Side-chain changes in a nanobody designed against an MqsR family toxin

The target was a type II toxin-antitoxin system MqsR family toxin from Pseudomonadota: MPVKRTPHHDLKAIQAKFADVDTLEITSKAARDAQKIGYSLEDIVDVVQALEPGDFIKSETAHNPPNHRLWHDTYNIPCDGLWLYLKFAGETLIDVVLTSFKEV

The starting nanobody, numbered sequentially rather than by an antibody scheme, was: QVQLVESGGGLVQAGGSLRLSCAASGSDFSINTMGWYRQAPGKQRELVAAISVSGLTSYGDFVKGRFTISRGNAKNTVYLQMNSLSVEDTAVYYCAAISDGSRGDNDPYWGQGTQVTVSS

Predicted starting complex, target first:
Amino acid sequence: MPVKRTPHHDLKAIQAKFADVDTLEITSKAARDAQKIGYSLEDIVDVVQALEPGDFIKSETAHNPPNHRLWHDTYNIPCDGLWLYLKFAGETLIDVVLTSFKEV
Amino acid sequence: QVQLVESGGGLVQAGGSLRLSCAASGSDFSINTMGWYRQAPGKQRELVAAISVSGLTSYGDFVKGRFTISRGNAKNTVYLQMNSLSVEDTAVYYCAAISDGSRGDNDPYWGQGTQVTVSS
């Protein structure tokens, strides 16, 4: 499965798409995990806006089920008393979703 | 494969200080972020401090300025300076690291832990 050392989804484009709660696309699981550690939807948007290129870890295609067109971009950011793990998944910017928001 | 080697734990009186060290060894890939967690008996693991490659830091609320995480010149080493220790700081302290290598999603490398015991 392909793995890349650069983001598949352009970070600035992700940040523009998820610029507020009304445009944030997030899975129920990611939203629940965020709420468990005290993050509202507004807080999630703020964290997404705080991401920098240096927070990027890796990009790789989906494993279960395998899908070479579905890319997962993973970020880690120390933030507000926590050490956070974020993942964006999609084939293109149009269908990308925040699928993970949890503590490391 | 990454191994984390912790040192600096031990017994200290309340009000005292300790300095924990953690070095990542055998890295044939980059370490992006490192941090310290702690766990006391019967309690959940909690973040003490984390530091990114660029030096961005995050501290657990209970730290209240008493601890400082820093990154060594080798970049794969972190330190935790612990000042004004109290009995409530008694725990096993674990080093953790995230790399751009083959580790699974949200599965940091963990050290073996070093015991910190604060006596009153």
């Amino acid at each position: 499965m392909p793995v890349k050392r650069t983001p598949h989804h352009d970070l600035k484009a992700i940040q523009a798409k998820f610029a507020d709660v009304d445009t944030l696309e997030i899975t129920s699981k990611a939203a629940r995990d965020a709420q468990k550690i005290g993050y509202s939807l507004e807080d999630i948007v703020d964290v997404v806006q705080a991401l920098e290129p240096g927070d990027f870890i890796k990009s790789e295609t989906a494993h279960n089920p395998p899908n070479h067109r579905l890319w997962h971009d993973t970020y880690n950011i120390p933030c507000d008393g926590l050490w956070l793990y974020l993942k964006f998944a999609g084939e293109t910017l149009i269908d990308v979703v925040l699928t993970s928001f949890k503590e490391v | 494969q990454v191994q984390l080697v912790e040192s600096g734990g031990g017994l200290v009186q309340a009000g005292g200080s300790l300095r924990l060290s953690c070095a990542a060894s055998g890295s044939d890939f980059s370490i992006n972020t490192m941090g310290w967690y702690r766990q006391a008996p019967g309690k959940q693991r909690e973040l003490v401090a984390a530091i990114s490659v660029s030096g961005l830091t995050s501290y657990g609320d209970f730290v209240k300025g008493r601890f400082t995480i820093s990154r060594g010149n080798a970049k794969n080493t972190v330190y935790l300076q612990m000042n004004s220790l109290s009995v409530e700081d008694t725990a096993v302290y674990y080093c953790a690291a995230i790399s751009d290598g083959s580790r699974g999603d949200n599965d940091p490398y963990w050290g073996q832990g070093t015991q910190v015991t604060v006596s009153s």

All structures, and all judgments of whether binding rose, fell or held steady, came from computation rather than measurement.

The first step changed the nanobody's aspartate 105 to asparagine and asparagine 106 to glutamine, both in CDR3. Asp105 had formed a salt bridge with target Lys87, while Asn106 had rested against target Tyr85 and Lys102 and hydrogen-bonded to the Glu103 backbone. The pair was predicted to weaken binding, and the starting design remained the baseline. The variant could not be placed reliably on the target. Loss of the charge, lengthening of the amide side chain, or both may have been responsible.

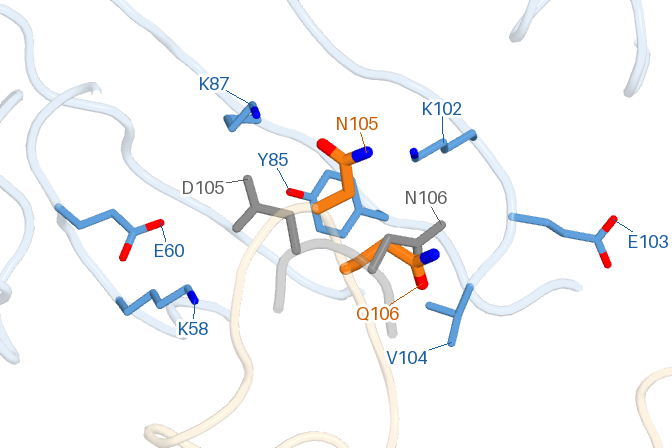
Aspartate 105 to asparagine and asparagine 106 to glutamine, with old side chains gray, new ones orange, and target residues including Tyr85, Lys87 and Lys102 blue. The close-ups each come from a single predicted structure, whose polar contacts are dashed; the text goes by what most predictions agree on, which may be fewer bonds.

The second step changed isoleucine 98 to asparagine in CDR3, where the isoleucine had contacted target Ile57, Asn76 and Trp83. This variant was expected to be a much weaker binder and was discarded. No dependable complex emerged, probably because a polar amide was a poor partner for this largely nonpolar patch.

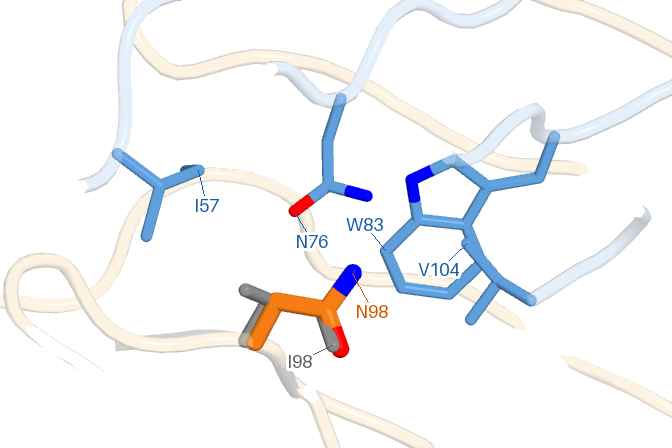
Isoleucine 98 to asparagine, overlaid on the earlier complex near target Ile57, Asn76 and Trp83.

The third step changed isoleucine 98 to methionine, replacing the same contact with target Ile57, Asn76 and Trp83. Binding was predicted to strengthen greatly, and the variant became the baseline. Met98 kept the contacts with Ile57 and Asn76 but not Trp83. Elsewhere, nanobody Asn32 gained a hydrogen bond to the backbone of target Gly54, and nanobody Ser58 settled against target Gly81. The flexible, unbranched methionine may have preserved the nonpolar contact while letting the other loops seat better.

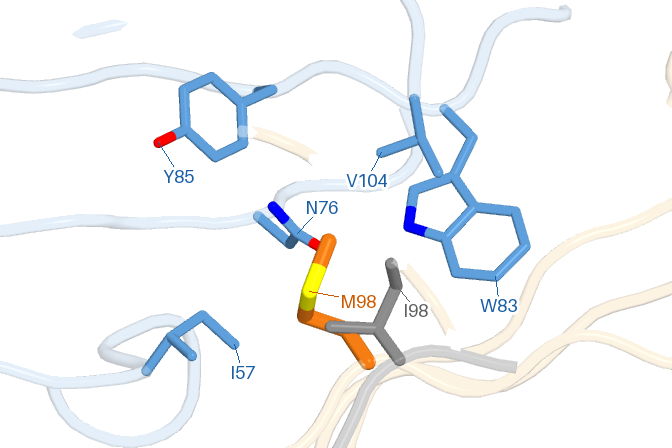
Isoleucine 98 to methionine, with target Ile57, Asn76 and Trp83.

The fourth step changed serine 58 to isoleucine in CDR2. The serine had lain against target Pro78, Cys79 and Gly81 and hydrogen-bonded to the backbone of Gly81 and Leu82. The change was predicted to weaken binding sharply and was not kept. The binding orientation became uncertain. Isoleucine lacks a hydroxyl and was probably too bulky to sit so near the target's main chain.

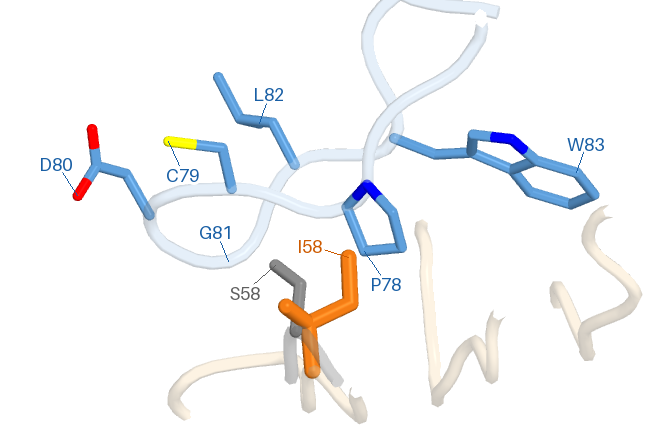
Serine 58 to isoleucine, with the target segment from Pro78 to Trp83.

The fifth step changed glycine 35 to aspartate, at a CDR1 position that had only grazed target Trp83. A far weaker binder was expected, so the baseline stood. No reliable arrangement of the two proteins was found. The glycine probably left room for the tryptophan ring, whereas aspartate would have brought both bulk and charge beside it.

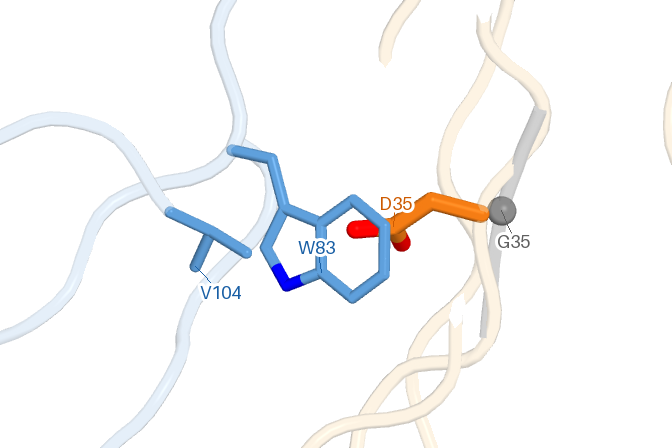
Glycine 35 to aspartate, overlaid on the earlier complex near target Trp83 and Val104.

The sixth step changed alanine 50 to valine and tyrosine 59 to asparagine, both in CDR2. Ala50 had contacted target Pro78 and Trp83, and Tyr59 had made marginal contact with target Gly81. Together the changes were predicted to weaken binding greatly, and both were dropped. The complex was poorly defined. Valine may have overfilled the space beside the two target rings, but its effect could not be separated from the loss of the tyrosine.

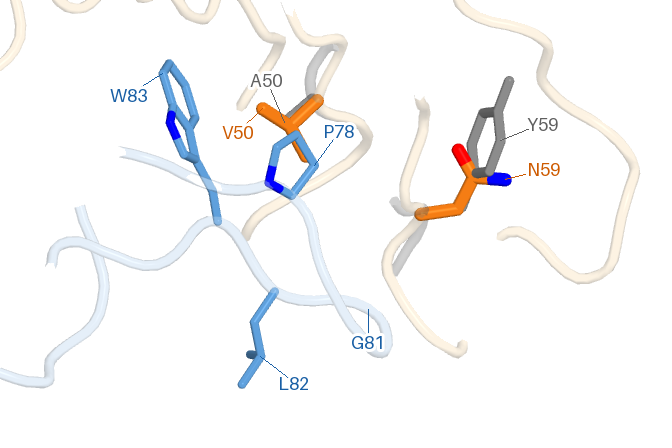
Alanine 50 to valine and tyrosine 59 to asparagine, overlaid on the earlier complex near target Pro78, Gly81 and Trp83.

The seventh step changed asparagine 106 to isoleucine. In the baseline, Asn106 had touched target Tyr85, Lys102 and Val104, with hydrogen bonds to the Glu103 backbone and, through its own backbone, to Tyr85. The variant was expected to be a much weaker binder and was set aside. Ile106 made no lasting contact with the target, and nanobody Asn32 lost its bond to target Gly54. This suggested that the asparagine anchored CDR3 through polar interactions that a hydrocarbon side chain could not replace.

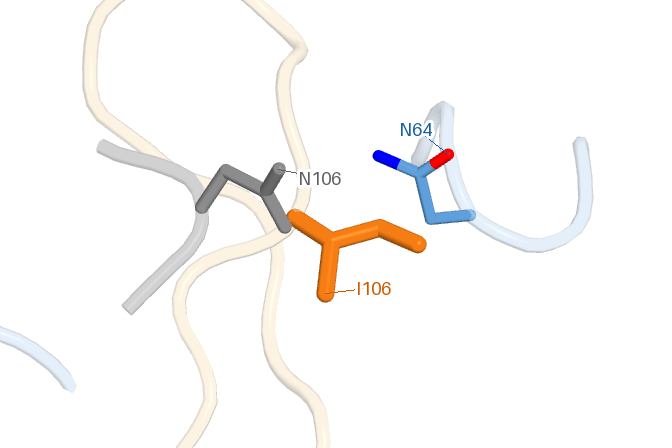
Asparagine 106 to isoleucine, with the earlier nanobody overlaid on the new complex and target Asn64 drawn.

The eighth step changed aspartate 100 to glutamate in CDR3, where the aspartate had lain against target Arg5 in a salt bridge. This was predicted to weaken binding, and aspartate was retained. Glu100 kept both the contact and the salt bridge, but nanobody Asn32 lost its bond to target Gly54 and nanobody Ser58 its close fit against target Gly81. Holding the same ion pair with a longer side chain may have displaced the rest of the interface.

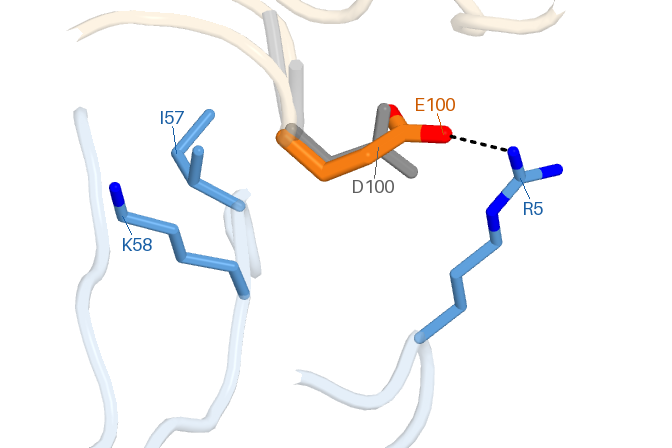
Aspartate 100 to glutamate, with target Arg5, Ile57 and Lys58.

The ninth step changed methionine 98 to isoleucine and arginine 103 to glutamate, both in CDR3. Met98 had touched target Ile57 and Asn76, whereas Arg103 had no consistent partner. The result was expected to be a weaker binder and was not adopted. Ile98 recovered the contact with target Trp83, and Glu103 lay near the like charge of target Glu60. The backbone of nanobody Asp105 gained a hydrogen bond to target Tyr85, but nanobody Asp28, Asn32 and Ser58 lost interactions with target Arg5, Gly54 and Gly81, respectively. Reversal of the third step was a likely cause, and charge repulsion may have contributed.

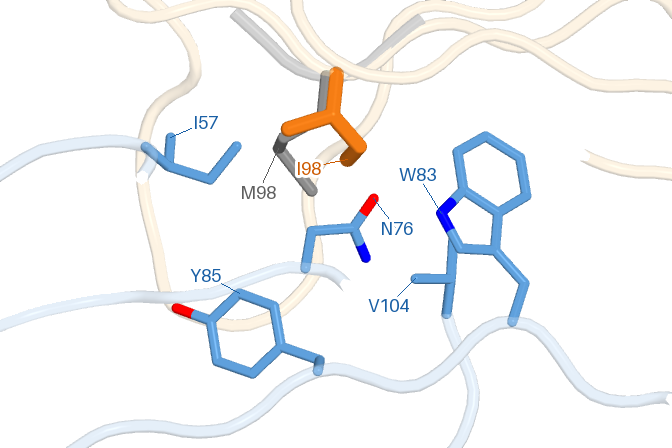
Methionine 98 to isoleucine, with target Ile57, Asn76 and Trp83.

The tenth step changed leucine 56 to aspartate in CDR2 and proline 108 to asparagine in CDR3. The old residues had rested on target Ile77 and Val104, respectively. Predicted binding weakened severely, leaving the baseline as it was. The variant had no trustworthy placement. Each change replaced a nonpolar contact with a polar group, and Asp56 may also have been repelled by target Glu52, so either could have accounted for the loss.

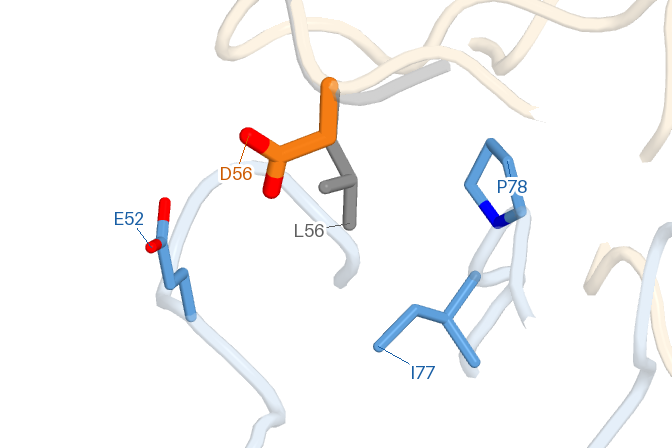
Leucine 56 to aspartate, overlaid on the earlier complex near target Glu52, Ile77 and Pro78.

The eleventh step changed serine 58 to leucine, at the position that had hydrogen-bonded to the backbone of target Gly81 and Leu82. This was predicted to weaken binding greatly and was rejected. New contacts could not be assigned with confidence. Since leucine branches farther from the main chain than isoleucine, the site of branching did not appear to be the difficulty.

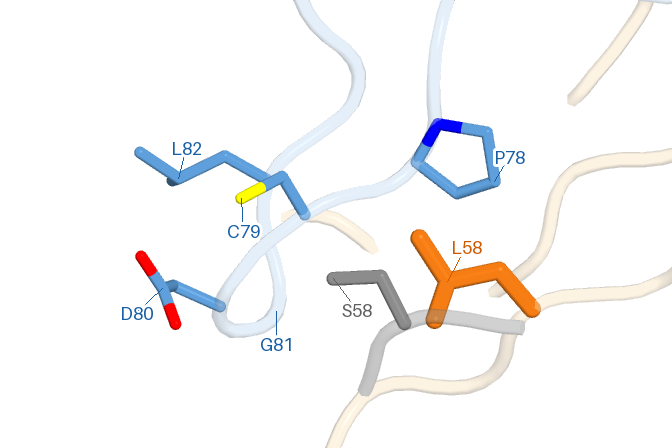
Serine 58 to leucine, with the target segment from Pro78 to Leu82.

The twelfth step changed serine 58 to phenylalanine, placing a ring where the serine had met target Pro78, Cys79 and Gly81. A much weaker binder was expected, and serine stayed. The model gave no clear binding mode, most likely because the ring could neither fit against the target loop nor replace the hydrogen bonds.

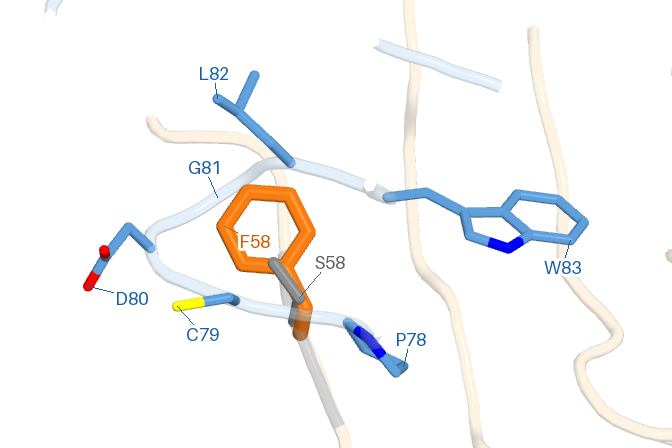
Serine 58 to phenylalanine, overlaid on the earlier complex beside target Pro78 to Trp83.

The thirteenth step changed serine 58 to asparagine, substituting an amide for the hydroxyl beside the backbone of target Gly81 and Leu82. Binding was predicted to weaken sharply, and the change was discarded. The complex was again uncertain. Polarity alone was apparently insufficient, and the site seemed to require the small size and short reach of serine.

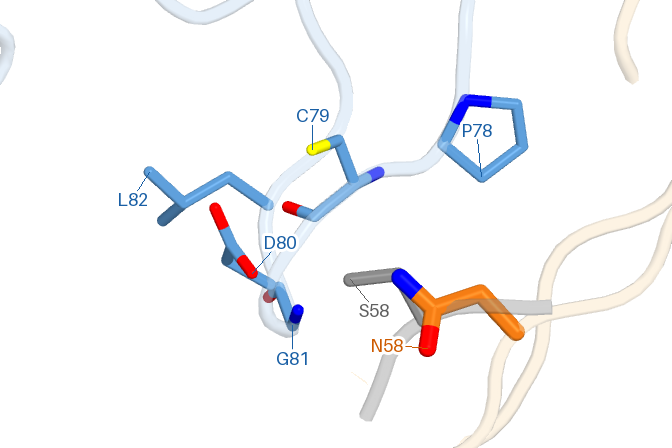
Serine 58 to asparagine, with the target segment from Pro78 to Leu82.

The fourteenth step changed leucine 56 to valine in CDR2 and glycine 104 to aspartate in CDR3. Leu56 had contacted target Ile77, and Gly104 had just brushed target Lys58. This variant was expected to be a far weaker binder, and neither change was kept. Its position on the target was unresolved. Valine may have fallen short of Ile77, or CDR3 may have needed the backbone freedom of glycine; neither change was tested alone.

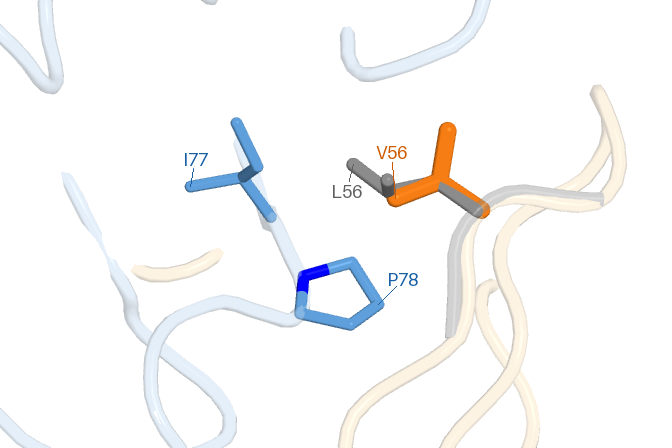
Leucine 56 to valine, overlaid on the earlier complex near target Ile77 and Pro78.

The fifteenth step changed asparagine 106 to tyrosine, at the position that had met target Tyr85, Lys102 and Val104 and bonded to the Glu103 backbone. The change was predicted to weaken binding greatly, so asparagine remained. No convincing complex was obtained. Taken with the isoleucine result, this pointed to a site suited to a compact hydrogen-bonding side chain.

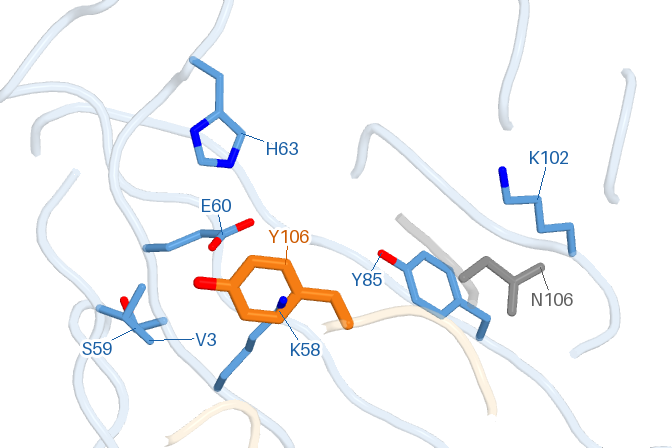
Asparagine 106 to tyrosine, overlaid on the earlier complex with target residues including Glu60, Tyr85 and Lys102.

The sixteenth step changed serine 30 to isoleucine in CDR1, where the serine had made no persistent contact with the target. This was predicted to strengthen binding and entered the baseline alongside Met98. Ile30 lay against target Arg5, although nanobody Asn106 lost its contact with target Val104. The larger side chain probably extended the edge of the interface by covering part of the arginine, whose hydrocarbon stem can accept a nonpolar neighbor.

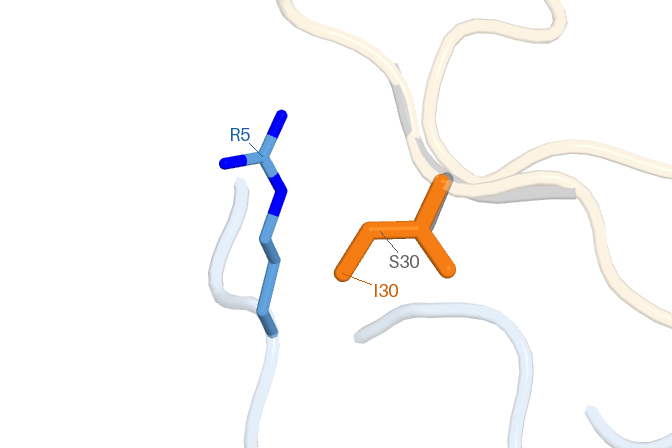
Serine 30 to isoleucine, with target Arg5.

The seventeenth step changed leucine 56 to arginine in CDR2 and serine 102 to asparagine in CDR3. Leu56 had touched target Ile77, and the Ser102 backbone had hydrogen-bonded to target Lys58. The variant was expected to be a stronger binder, and both changes were carried forward. Arg56 kept the Ile77 contact, lay against target Glu52, formed salt bridges with Glu52 and Asp55, and hydrogen-bonded to the backbone of target Ala50. Nanobody Ser54 and Ser58 gained hydrogen bonds to target Glu52 and the Cys79 backbone, respectively, while Asn102 only skimmed target Lys58. Arginine seemed suited to a nonpolar spot bordered by acidic residues, although the gain could not be assigned to either change alone.

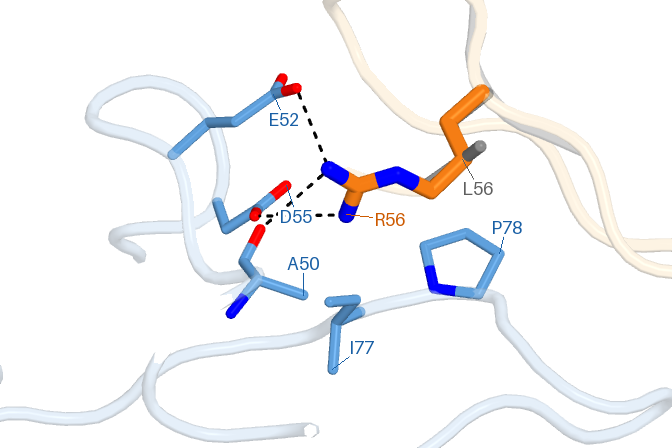
Leucine 56 to arginine, with target Ala50, Glu52, Asp55 and Ile77.

The best design overall carried Ile30, Arg56, Met98 and Asn102, had a confidently modelled interface, and was expected to be a much stronger binder than the starting nanobody: QVQLVESGGGLVQAGGSLRLSCAASGSDFIINTMGWYRQAPGKQRELVAAISVSGRTSYGDFVKGRFTISRGNAKNTVYLQMNSLSVEDTAVYYCAAMSDGNRGDNDPYWGQGTQVTVSS

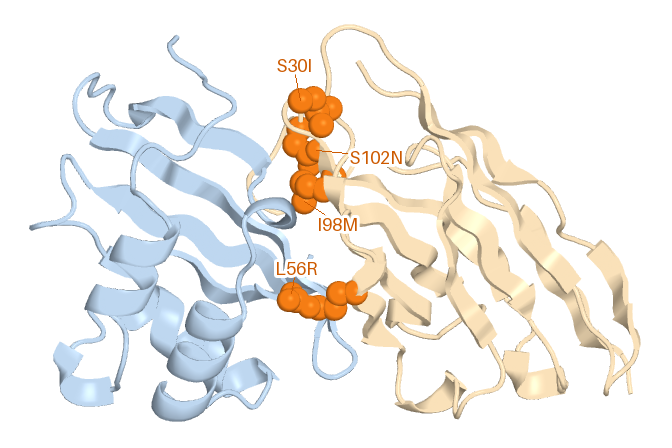
The final complex, with the target pale blue, the nanobody pale orange, and side chains that differ from the start as orange spheres.

Overall, the predictions favored a close, largely nonpolar fit around target Pro78 and Trp83, supplied by nanobody Thr33, Tyr37, Leu47, Ala50, Ser52 and Ala96, with glycine at 35 and a flexible methionine at 98 against target Ile57 and Asn76. They favored short polar residues, Ser58 and Asn106, where the nanobody bonded to the target backbone. At the margins, the preferred design matched charges, with Asp100 opposite target Arg5, Asp105 opposite target Lys87 and Lys102, and Arg56, tested only together with Asn102, opposite target Glu52 and Asp55. A nonpolar Ile30 added contact with target Arg5. The predictions argued against larger residues at nanobody position 58, aspartate at 35, asparagine at 98, nonpolar or bulky residues at 106, and even a modest lengthening of the acidic side chain at 100.